Variants of an antibody Fv against a DUF2442 protein

The target is a DUF2442 domain-containing protein from Chloroflexota: MAIFIDPVAVEPRNGYRIWVRYEDGVEGELDLSHLAGEGVFKAWDDRAFFEGVHINEEGGCVSWGCPPGSDMELDVAPDTGYARLLGITRERISAMSDEDEFFAAVEQAQRARKLAVNA

The starting antibody Fv is: VH: QVQLQESGPGLVKPSQTLSLTCSFSGFSRYKGRVSIGWIRQPSGKGLEWLAHIEYDDDKYYNPSLKSRLTISKDTSKNQVSLKITSVTAADTAVYFCARLFSNIDVFSSWGQGTLVTVSS VL: DIQMTQSTSSLSASVGDRVTITCRASQSINNDLNWYQQKPGKAVKLLIYWASLLQSGVPSRFSGSGSGTDYTLTISSLQQEDFATYFCQQSDELPWTFGQGTKLEIK

Structure prediction before any mutation:
Amino acid sequence: MAIFIDPVAVEPRNGYRIWVRYEDGVEGELDLSHLAGEGVFKAWDDRAFFEGVHINEEGGCVSWGCPPGSDMELDVAPDTGYARLLGITRERISAMSDEDEFFAAVEQAQRARKLAVNA
Amino acid sequence: QVQLQESGPGLVKPSQTLSLTCSFSGFSRYKGRVSIGWIRQPSGKGLEWLAHIEYDDDKYYNPSLKSRLTISKDTSKNQVSLKITSVTAADTAVYFCARLFSNIDVFSSWGQGTLVTVSS
Amino acid sequence: DIQMTQSTSSLSASVGDRVTITCRASQSINNDLNWYQQKPGKAVKLLIYWASLLQSGVPSRFSGSGSGTDYTLTISSLQQEDFATYFCQQSDELPWTFGQGTKLEIK
């Protein structure tokens, strides 16, 4: 089965986008605007806070640290970001309830990526 | 940043069992659920894949040595072990452990290796 | 078993040179071909996987190409730190096998 691959670099972009690179060289921009203004992500209303995005090496994830007045770190799921960079839509990921289904989709997308690179 | 370190006995007598341990760290969210392989290199020679164990405990062995090899994982200690029974001088080599990205079948991070000499 | 052949065991080159290292498989391996760099006393380093994809943290002067049975690793402008031994490895079928290595030396 597929093994998790962690993000190793991140940079903020305009809006609620970030650029991310993973250990195996998969990289690209992720649009996070669907989260903006909801729940804990209201903290992104502060642009300086959003631009503080970094790699939390201990957690293996993209993080913004703790918003002012919170003891909870604000981060995003690294596996979801990886899958989206492979072209698996956010809607398809949301519909998956089974970890095995998710890993199978990632494996299939990596196989498709291999074919596209080699064509 | 994944780090791996091999440990082994240095010197082993013929017919004995060679035991190797790979200790790994930097797997922040995997809690020891990694895929690890063993590769060896006899002096002045090429690399030979020996075995690997996937994060779900599936095991794969080089058929040229398969009856002599046992790979196992202790997730509580962050260790993977390899045993090679009935060693001969042909088993003298530098032994490496490496992290396997099993969805793309690549050894992404390697230890520095440990020399094992089989000698009377 | 799939045999991997690197026909050149040693290459001499100067800093700034373009270097090409070749690898041949005994049967088609569907671009399941990895390249590794080995220096004495150092951990082996992954450079390229799937014949052409650059591993994270590897300088862009490294590139891979090929298909079927014939594969190449290219260093576009050789640097001092690139003097090492380079191995190809197939991951198409078990047992996974390595080429014998190509040692890149200072001219």
């Amino acid at each position: 089965m597929a093994i998790f691959i962690d993000p190793v670099a991140v940079e903020p972009r305009n809006g609620y986008r970030i650029w991310v690179r993973y250990e195996d060289g998969v990289e690209g921009e992720l649009d996070l605007s669907h989260l903006a203004g909801e729940g804990v992500f209201k903290a992104w209303d502060d642009r300086a806070f959003f631009e503080g995005v970094h790699i939390n090496e201990e957690g293996g994830c993209v993080s913004w640290g703790c918003p002012p007045g919170s003891d909870m770190e604000l981060d995003v799921a690294p596996d979801t970001g990886y899958a989206r960079l492979l072209g698996i839509t956010r809607e398809r990921i949301s519909a998956m309830s089974d970890e095995d289904e998710f890993f199978a989709a990632v494996e299939q997308a990596q196989r498709a990526r291999k074919l596209a690179v080699n064509a | 940043q994944v780090q791996l370190q091999e440990s082994g006995p240095g010197l082993v007598k013929p017919s004995q069992t060679l035991s190797l341990t790979c200790s790994f760290s930097g797997f922040s969210r995997y809690k020891g659920r990694v895929s690890i392989g063993w590769i060896r290199q006899p002096s002045g020679k090429g690399l030979e894949w020996l075995a690997h164990i996937e994060y779900d405990d599936d095991k794969y062995y080089n058929p040229s040595l398969k009856s002599r090899l046992t790979i196992s994982k202790d997730t509580s200690k962050n260790q993977v072990s390899l045993k090679i029974t009935s060693v001969t001088a042909a088993d003298t080599a530098v032994y490496f452990c490496a992290r396997l990205f099993s969805n793309i079948d690549v050894f992404s991070s390697w230890g520095q290796g440990t020399l094992v000499t089989v000698s009377s | 078993d799939i045999q991997m052949t690197q026909s050149t065991s040693s290459l001499s080159a100067s800093v700034g040179d373009r270097v090409t290292i070749t690898c041949r498989a005994s049967q088609s391996i569907n671009n399941d071909l990895n390249w590794y760099q080995q220096k004495p006393g150092k951990a082996v380093k992954l450079l390229i996987y799937w014949a052409s994809l650059l591993q994270s943290g590897v300088p862009s002067r490294f590139s891979g190409s090929g298909s079927g049975t014939d594969y190449t690793l290219t260093i576009s402008s050789l640097q001092q730190e690139d003097f090492a031994t380079y191995f190809c490895q197939q991951s198409d079928e078990l047992p996974w096998t390595f080429g014998q290595g190509t040692k890149l030396e200072i001219k």

Residues are numbered sequentially along each chain, not by an antibody convention. All structures and binding effects described here are computed estimates, and only experiments could confirm them.

The site has two chemically different parts. The target's loops offer hydrophobic F4 and I5 alongside acidic D6, E23 and D24, and are met mainly by the heavy chain. A helical stretch near the target's C-terminus presents Q110, R113, K114, V117 and N118, mainly to the light chain. Each mutant is built on and compared with the working design, the best so far, which is initially the starting Fv.

The first mutant carries heavy-chain F101→K in CDR-H3, where the phenylalanine lies against target I5, E23 and D24. It ranks worse, and F101 stays. The lysine cannot be placed reliably. A positive charge looks attractive beside two acids, but it may sit poorly near hydrophobic target I5, or near heavy-chain R99, which already pairs with target E23.

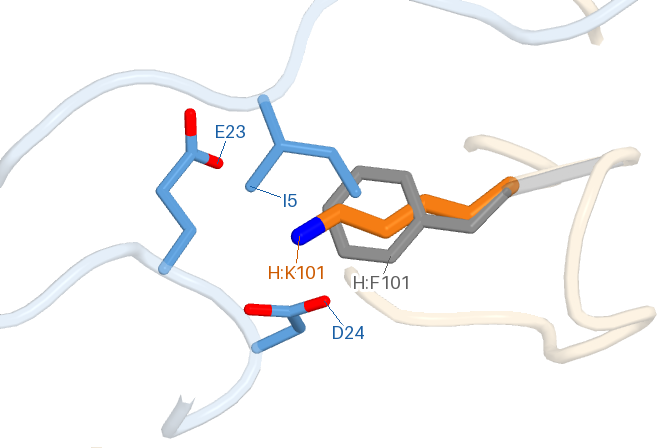
Heavy-chain F101→K is overlaid on the earlier pose, with the old side chain gray, the new one orange, and target I5, E23 and D24 blue. These views use one predicted model apiece and draw its polar contacts as dashes; some don't hold up in repeat predictions, and the text doesn't count them.

Light-chain W50→Y changes a CDR-L2 tryptophan that rests on target Q110, R113 and K114. Predicted affinity is lower, so the replacement is dropped. The model gives no dependable contacts for tyrosine, but its smaller ring probably covers less of these long helical side chains.

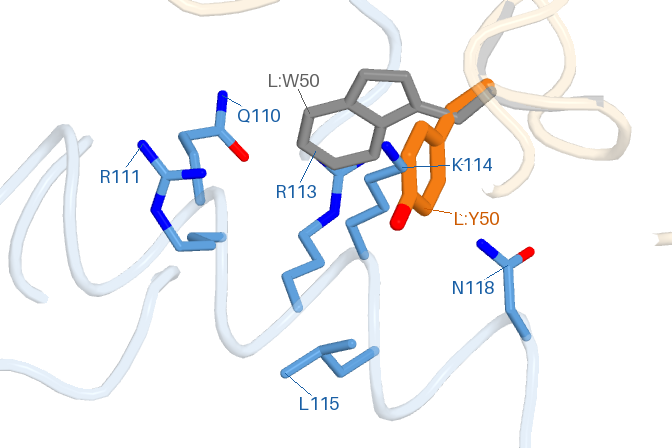
Light-chain W50→Y is overlaid on the earlier pose beside target Q110, R113, K114 and their neighbours.

Heavy-chain V34→K replaces a CDR-H1 valine that has no persistent contact with the target. The change is predicted to destabilize the complex, and valine is retained. The mutant's arrangement is uncertain, and contacts do not explain the result. Valine may support the loop in a way that a long, charged side chain cannot.

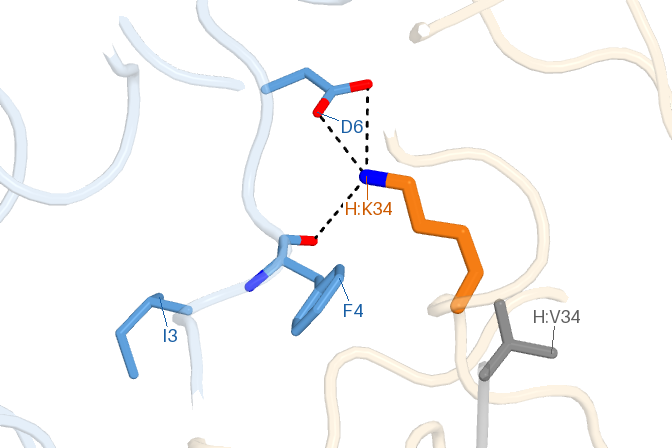
Heavy-chain V34→K is shown with target I3, F4 and D6.

Light-chain W50→D puts an acid in place of the ring lying on target Q110, R113 and K114. Computed binding goes down, and W50 remains. No trustworthy geometry emerges to show a salt bridge with either basic residue. Taken with the tyrosine mutant, this suggests that broad surface coverage matters more here than complementary charge.

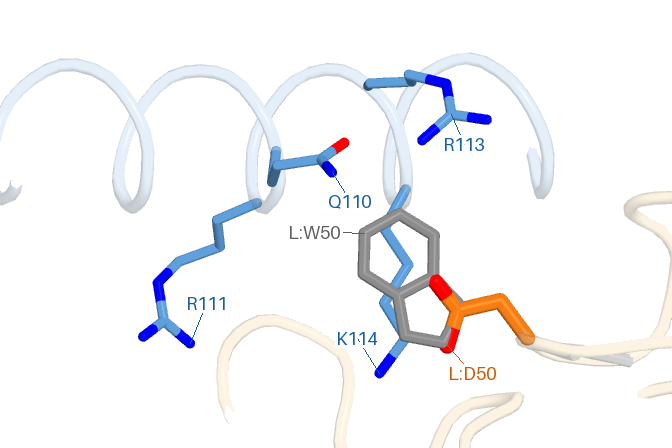
Light-chain W50→D is overlaid on the earlier pose with target Q110, R111, R113 and K114.

In CDR-H3, heavy-chain I104→S alters a residue that only grazes target D24 and Q110. The replacement is predicted to be damaging and is set aside. Where serine would sit is unclear. Being small and polar, it may leave unfilled a space that isoleucine occupies.

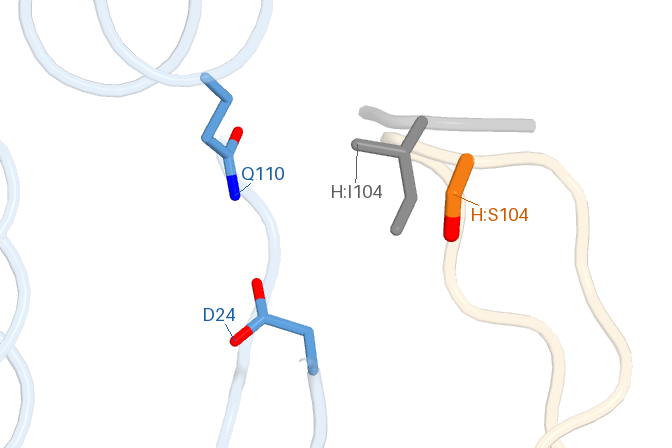
Heavy-chain I104→S appears with target D24 and Q110.

Heavy-chain I104→L exchanges the same isoleucine, with its faint contacts to target D24 and Q110, for an isomer. Computed binding goes up, and L104 enters the working design. Leucine settles against target D24, although the backbone of light-chain N30 loses its hydrogen bond to target K114. Unlike serine, leucine keeps the hydrophobic bulk, and branching farther from the backbone probably lets it fit more closely.

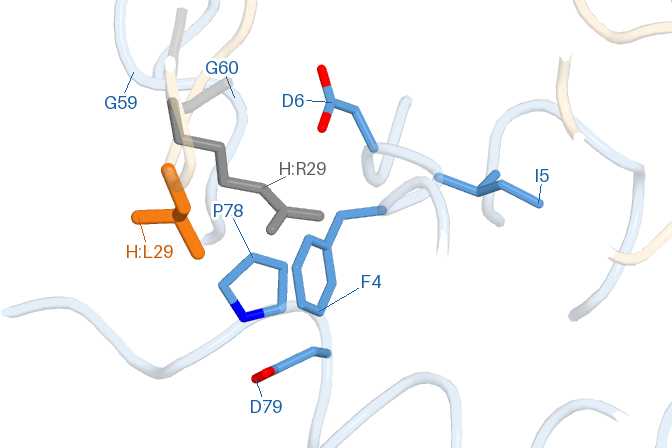
Heavy-chain R29→L is shown with target D6, P78, D79 and nearby residues.

Between those two isoleucine mutants in the series, and so built on the starting Fv, comes heavy-chain R29→L. This CDR-H1 arginine forms salt bridges with target D6 and D79 and leans on P78. The mutant ranks worse than the starting Fv, and R29 is kept. Its contacts cannot be assigned with confidence, but leucine can make neither salt bridge, which is the likely cost.

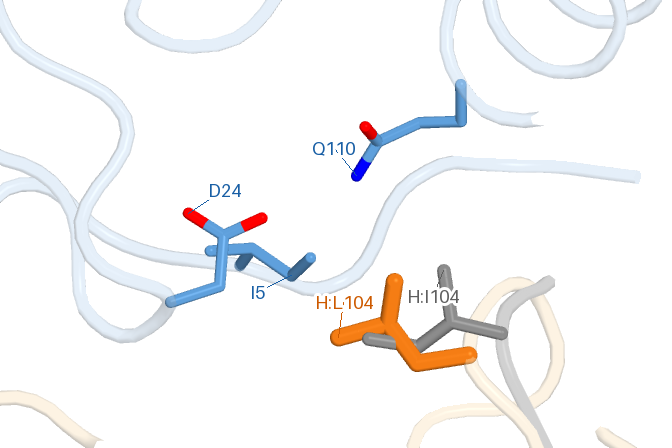
Heavy-chain I104→L is shown with target I5, D24 and Q110.

Heavy-chain D105→G removes a CDR-H3 side chain that makes no lasting target contact. Predicted affinity is far lower, so the working design keeps D105. The model settles on no clear binding geometry, and no lost contact of the aspartate accounts for the drop. Glycine allows many more backbone conformations and may loosen the loop that carries heavy-chain R99, F101 and L104.

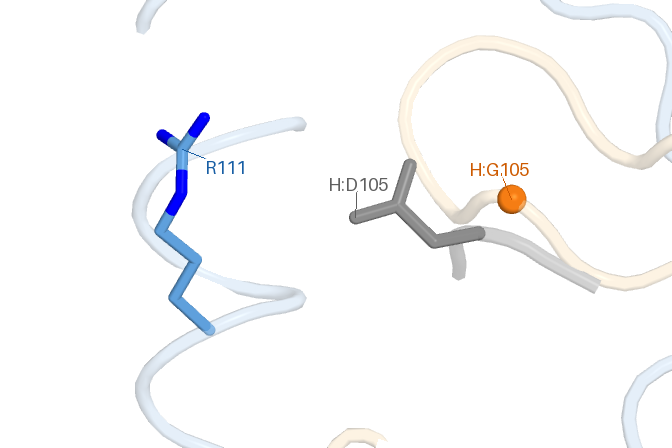
Heavy-chain D105→G is drawn with target R111.

Heavy-chain Y30→F takes the hydroxyl off a CDR-H1 tyrosine that presses against target F4 and D6 and hydrogen-bonds to D6 and the backbone of I5. This is predicted to destabilize the complex greatly, and tyrosine stays. The phenylalanine's position is unresolved. Since the ring is preserved, losing the hydroxyl's hydrogen bonds is the most plausible cause.

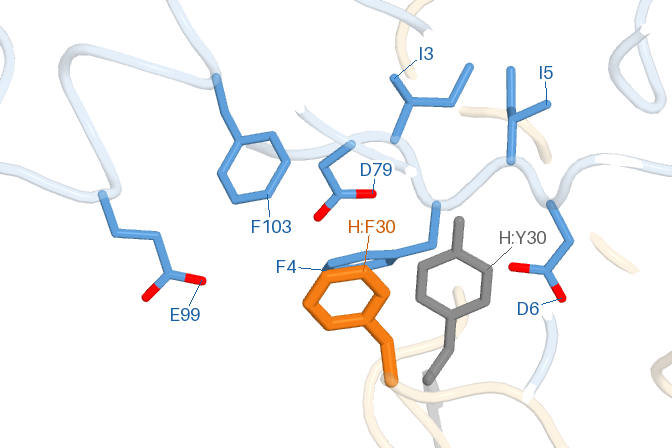
Heavy-chain Y30→F is shown among target residues including F4, I5 and D6.

Light-chain S52→K lengthens a CDR-L2 residue that just brushes target V117. The replacement is predicted to be advantageous and joins heavy-chain L104 in the working design. Lysine now lies against target V117, while light-chain W50 loses its packing with target R113. Because valine is nonpolar, the benefit probably comes from lysine's hydrocarbon stem more than its charge.

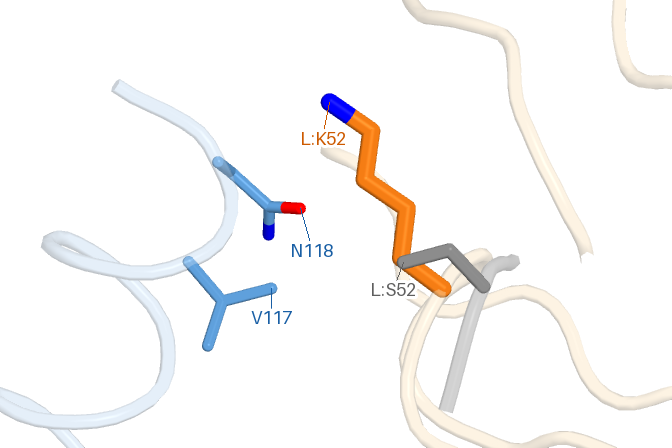
Light-chain S52→K appears beside target V117 and N118.

Heavy-chain F101→D returns to the ring that contacts target I5, E23 and D24. The change is predicted to be tolerated, ranking about the same, and F101 is retained. Aspartate only skims target I5. Elsewhere, heavy-chain N103 gains contact with target Q110, light-chain W50 regains target R113, and light-chain S56 hydrogen-bonds to the target E23 backbone, while light-chain N31 loses its hydrogen bond to target N118. These adjustments may offset the missing ring. An aromatic residue thus seems dispensable here, though the contacts do not explain why aspartate fares better than lysine beside two acids.

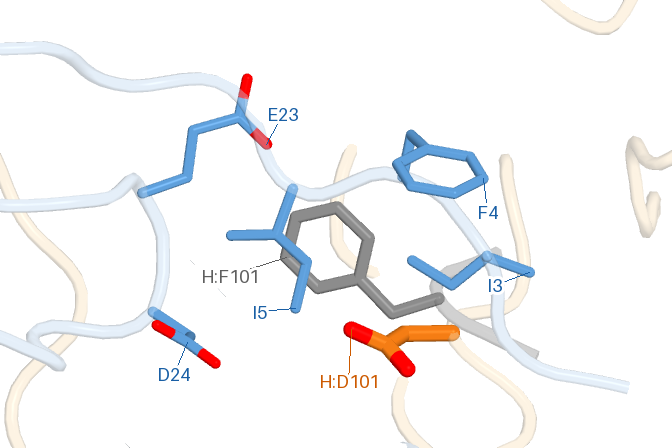
Heavy-chain F101→D is shown with target I3, F4, I5, E23 and D24.

Light-chain Q55→M replaces a CDR-L2 glutamine that hydrogen-bonds to the backbone of target E23. Computed binding goes up sharply, and M55 is carried forward. Methionine itself makes only light contact with target E23 and D24, but light-chain W50 recovers its packing against target R113, and light-chain S56 gains a hydrogen bond to the target G25 backbone. The effect may therefore be indirect, with a flexible, nonpolar side chain letting the whole loop seat better.

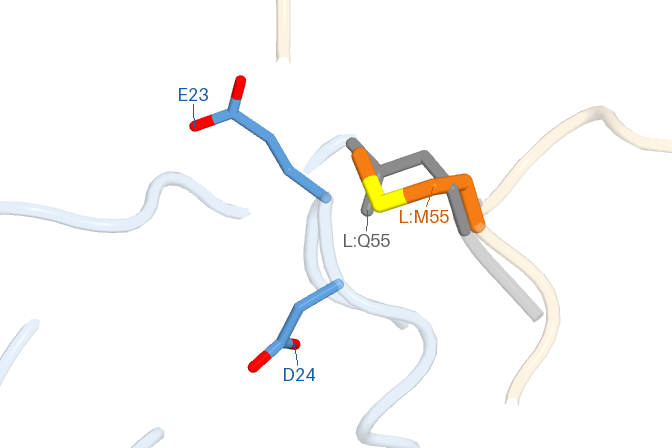
Light-chain Q55→M is drawn with target E23 and D24.

Heavy-chain Y60→S shrinks a CDR-H2 residue with no consistent target contact. Predicted affinity is essentially unchanged, and the replacement is not adopted. Serine does not engage the target either. Light-chain M55 moves closer to target E23 and D24, and light-chain S56 to target R21, without a net benefit. Heavy-chain position 60 probably lies too far from the site to matter much.

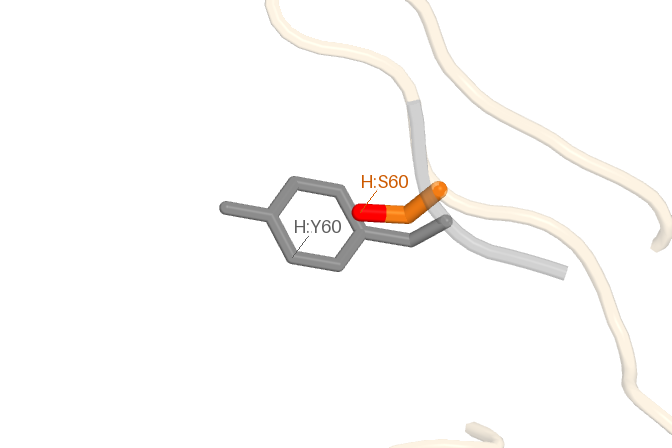
Heavy-chain Y60→S is shown with no target residue near enough to draw.

Heavy-chain D105→K reverses the charge of the CDR-H3 aspartate, which has no steady partner on the target. The mutant ranks about the same, leaving the working design as it is. Lysine finds no partner either. Heavy-chain F101 loses contact with target I3, and light-chain S56 loses hydrogen bonds to the backbones of target Y22 and G25. Since either charge serves, the glycine result more likely reflects backbone flexibility than loss of the acid.

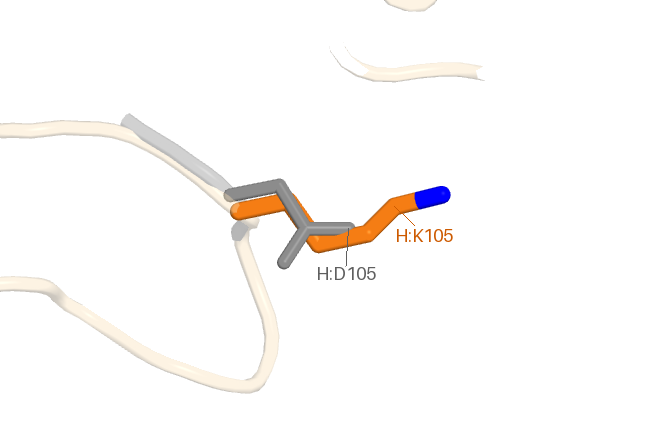
Heavy-chain D105→K is shown with no target residue within drawing distance.

The best design combines heavy-chain I104→L with light-chain S52→K and Q55→M. It ranks far better than the start, and its interface is modelled with confidence. Its sequence is: VH: QVQLQESGPGLVKPSQTLSLTCSFSGFSRYKGRVSIGWIRQPSGKGLEWLAHIEYDDDKYYNPSLKSRLTISKDTSKNQVSLKITSVTAADTAVYFCARLFSNLDVFSSWGQGTLVTVSS VL: DIQMTQSTSSLSASVGDRVTITCRASQSINNDLNWYQQKPGKAVKLLIYWAKLLMSGVPSRFSGSGSGTDYTLTISSLQQEDFATYFCQQSDELPWTFGQGTKLEIK

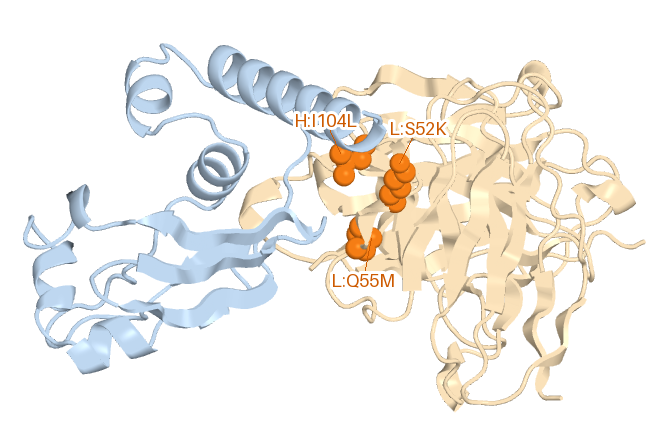
The whole final complex has the target in pale blue, the binder in pale orange, and side chains that differ from the start as orange spheres.

On the target's acidic side, the predictions favor arginine at heavy-chain 29 to bridge target D6 and D79, and tyrosine at heavy-chain 30 to cover target F4 while hydrogen-bonding to D6. Leucine is the preferred residue of those tried at heavy-chain 104. Along the helix, they favor a broad tryptophan at light-chain 50 over target R113 and K114, and a side chain at light-chain 52 long enough to reach target V117. Methionine is preferred to glutamine at light-chain 55, beside the hydrogen bonds from light-chain S56 to the target backbone. The modelled salt bridges from heavy-chain R99 to target E23 and from light-chain D32 to target K114 also belong to the interface, though no mutant tests them.

The predictions argue against smaller residues at light-chain 50 and, in the heavy chain, against losing the charge of R29 or the hydroxyl of Y30, and against lysine at 34 or 101, serine at 104 and glycine at 105. Placing an opposite charge near a charged patch is not enough to raise predicted affinity, and residues with little target contact of their own can still matter greatly.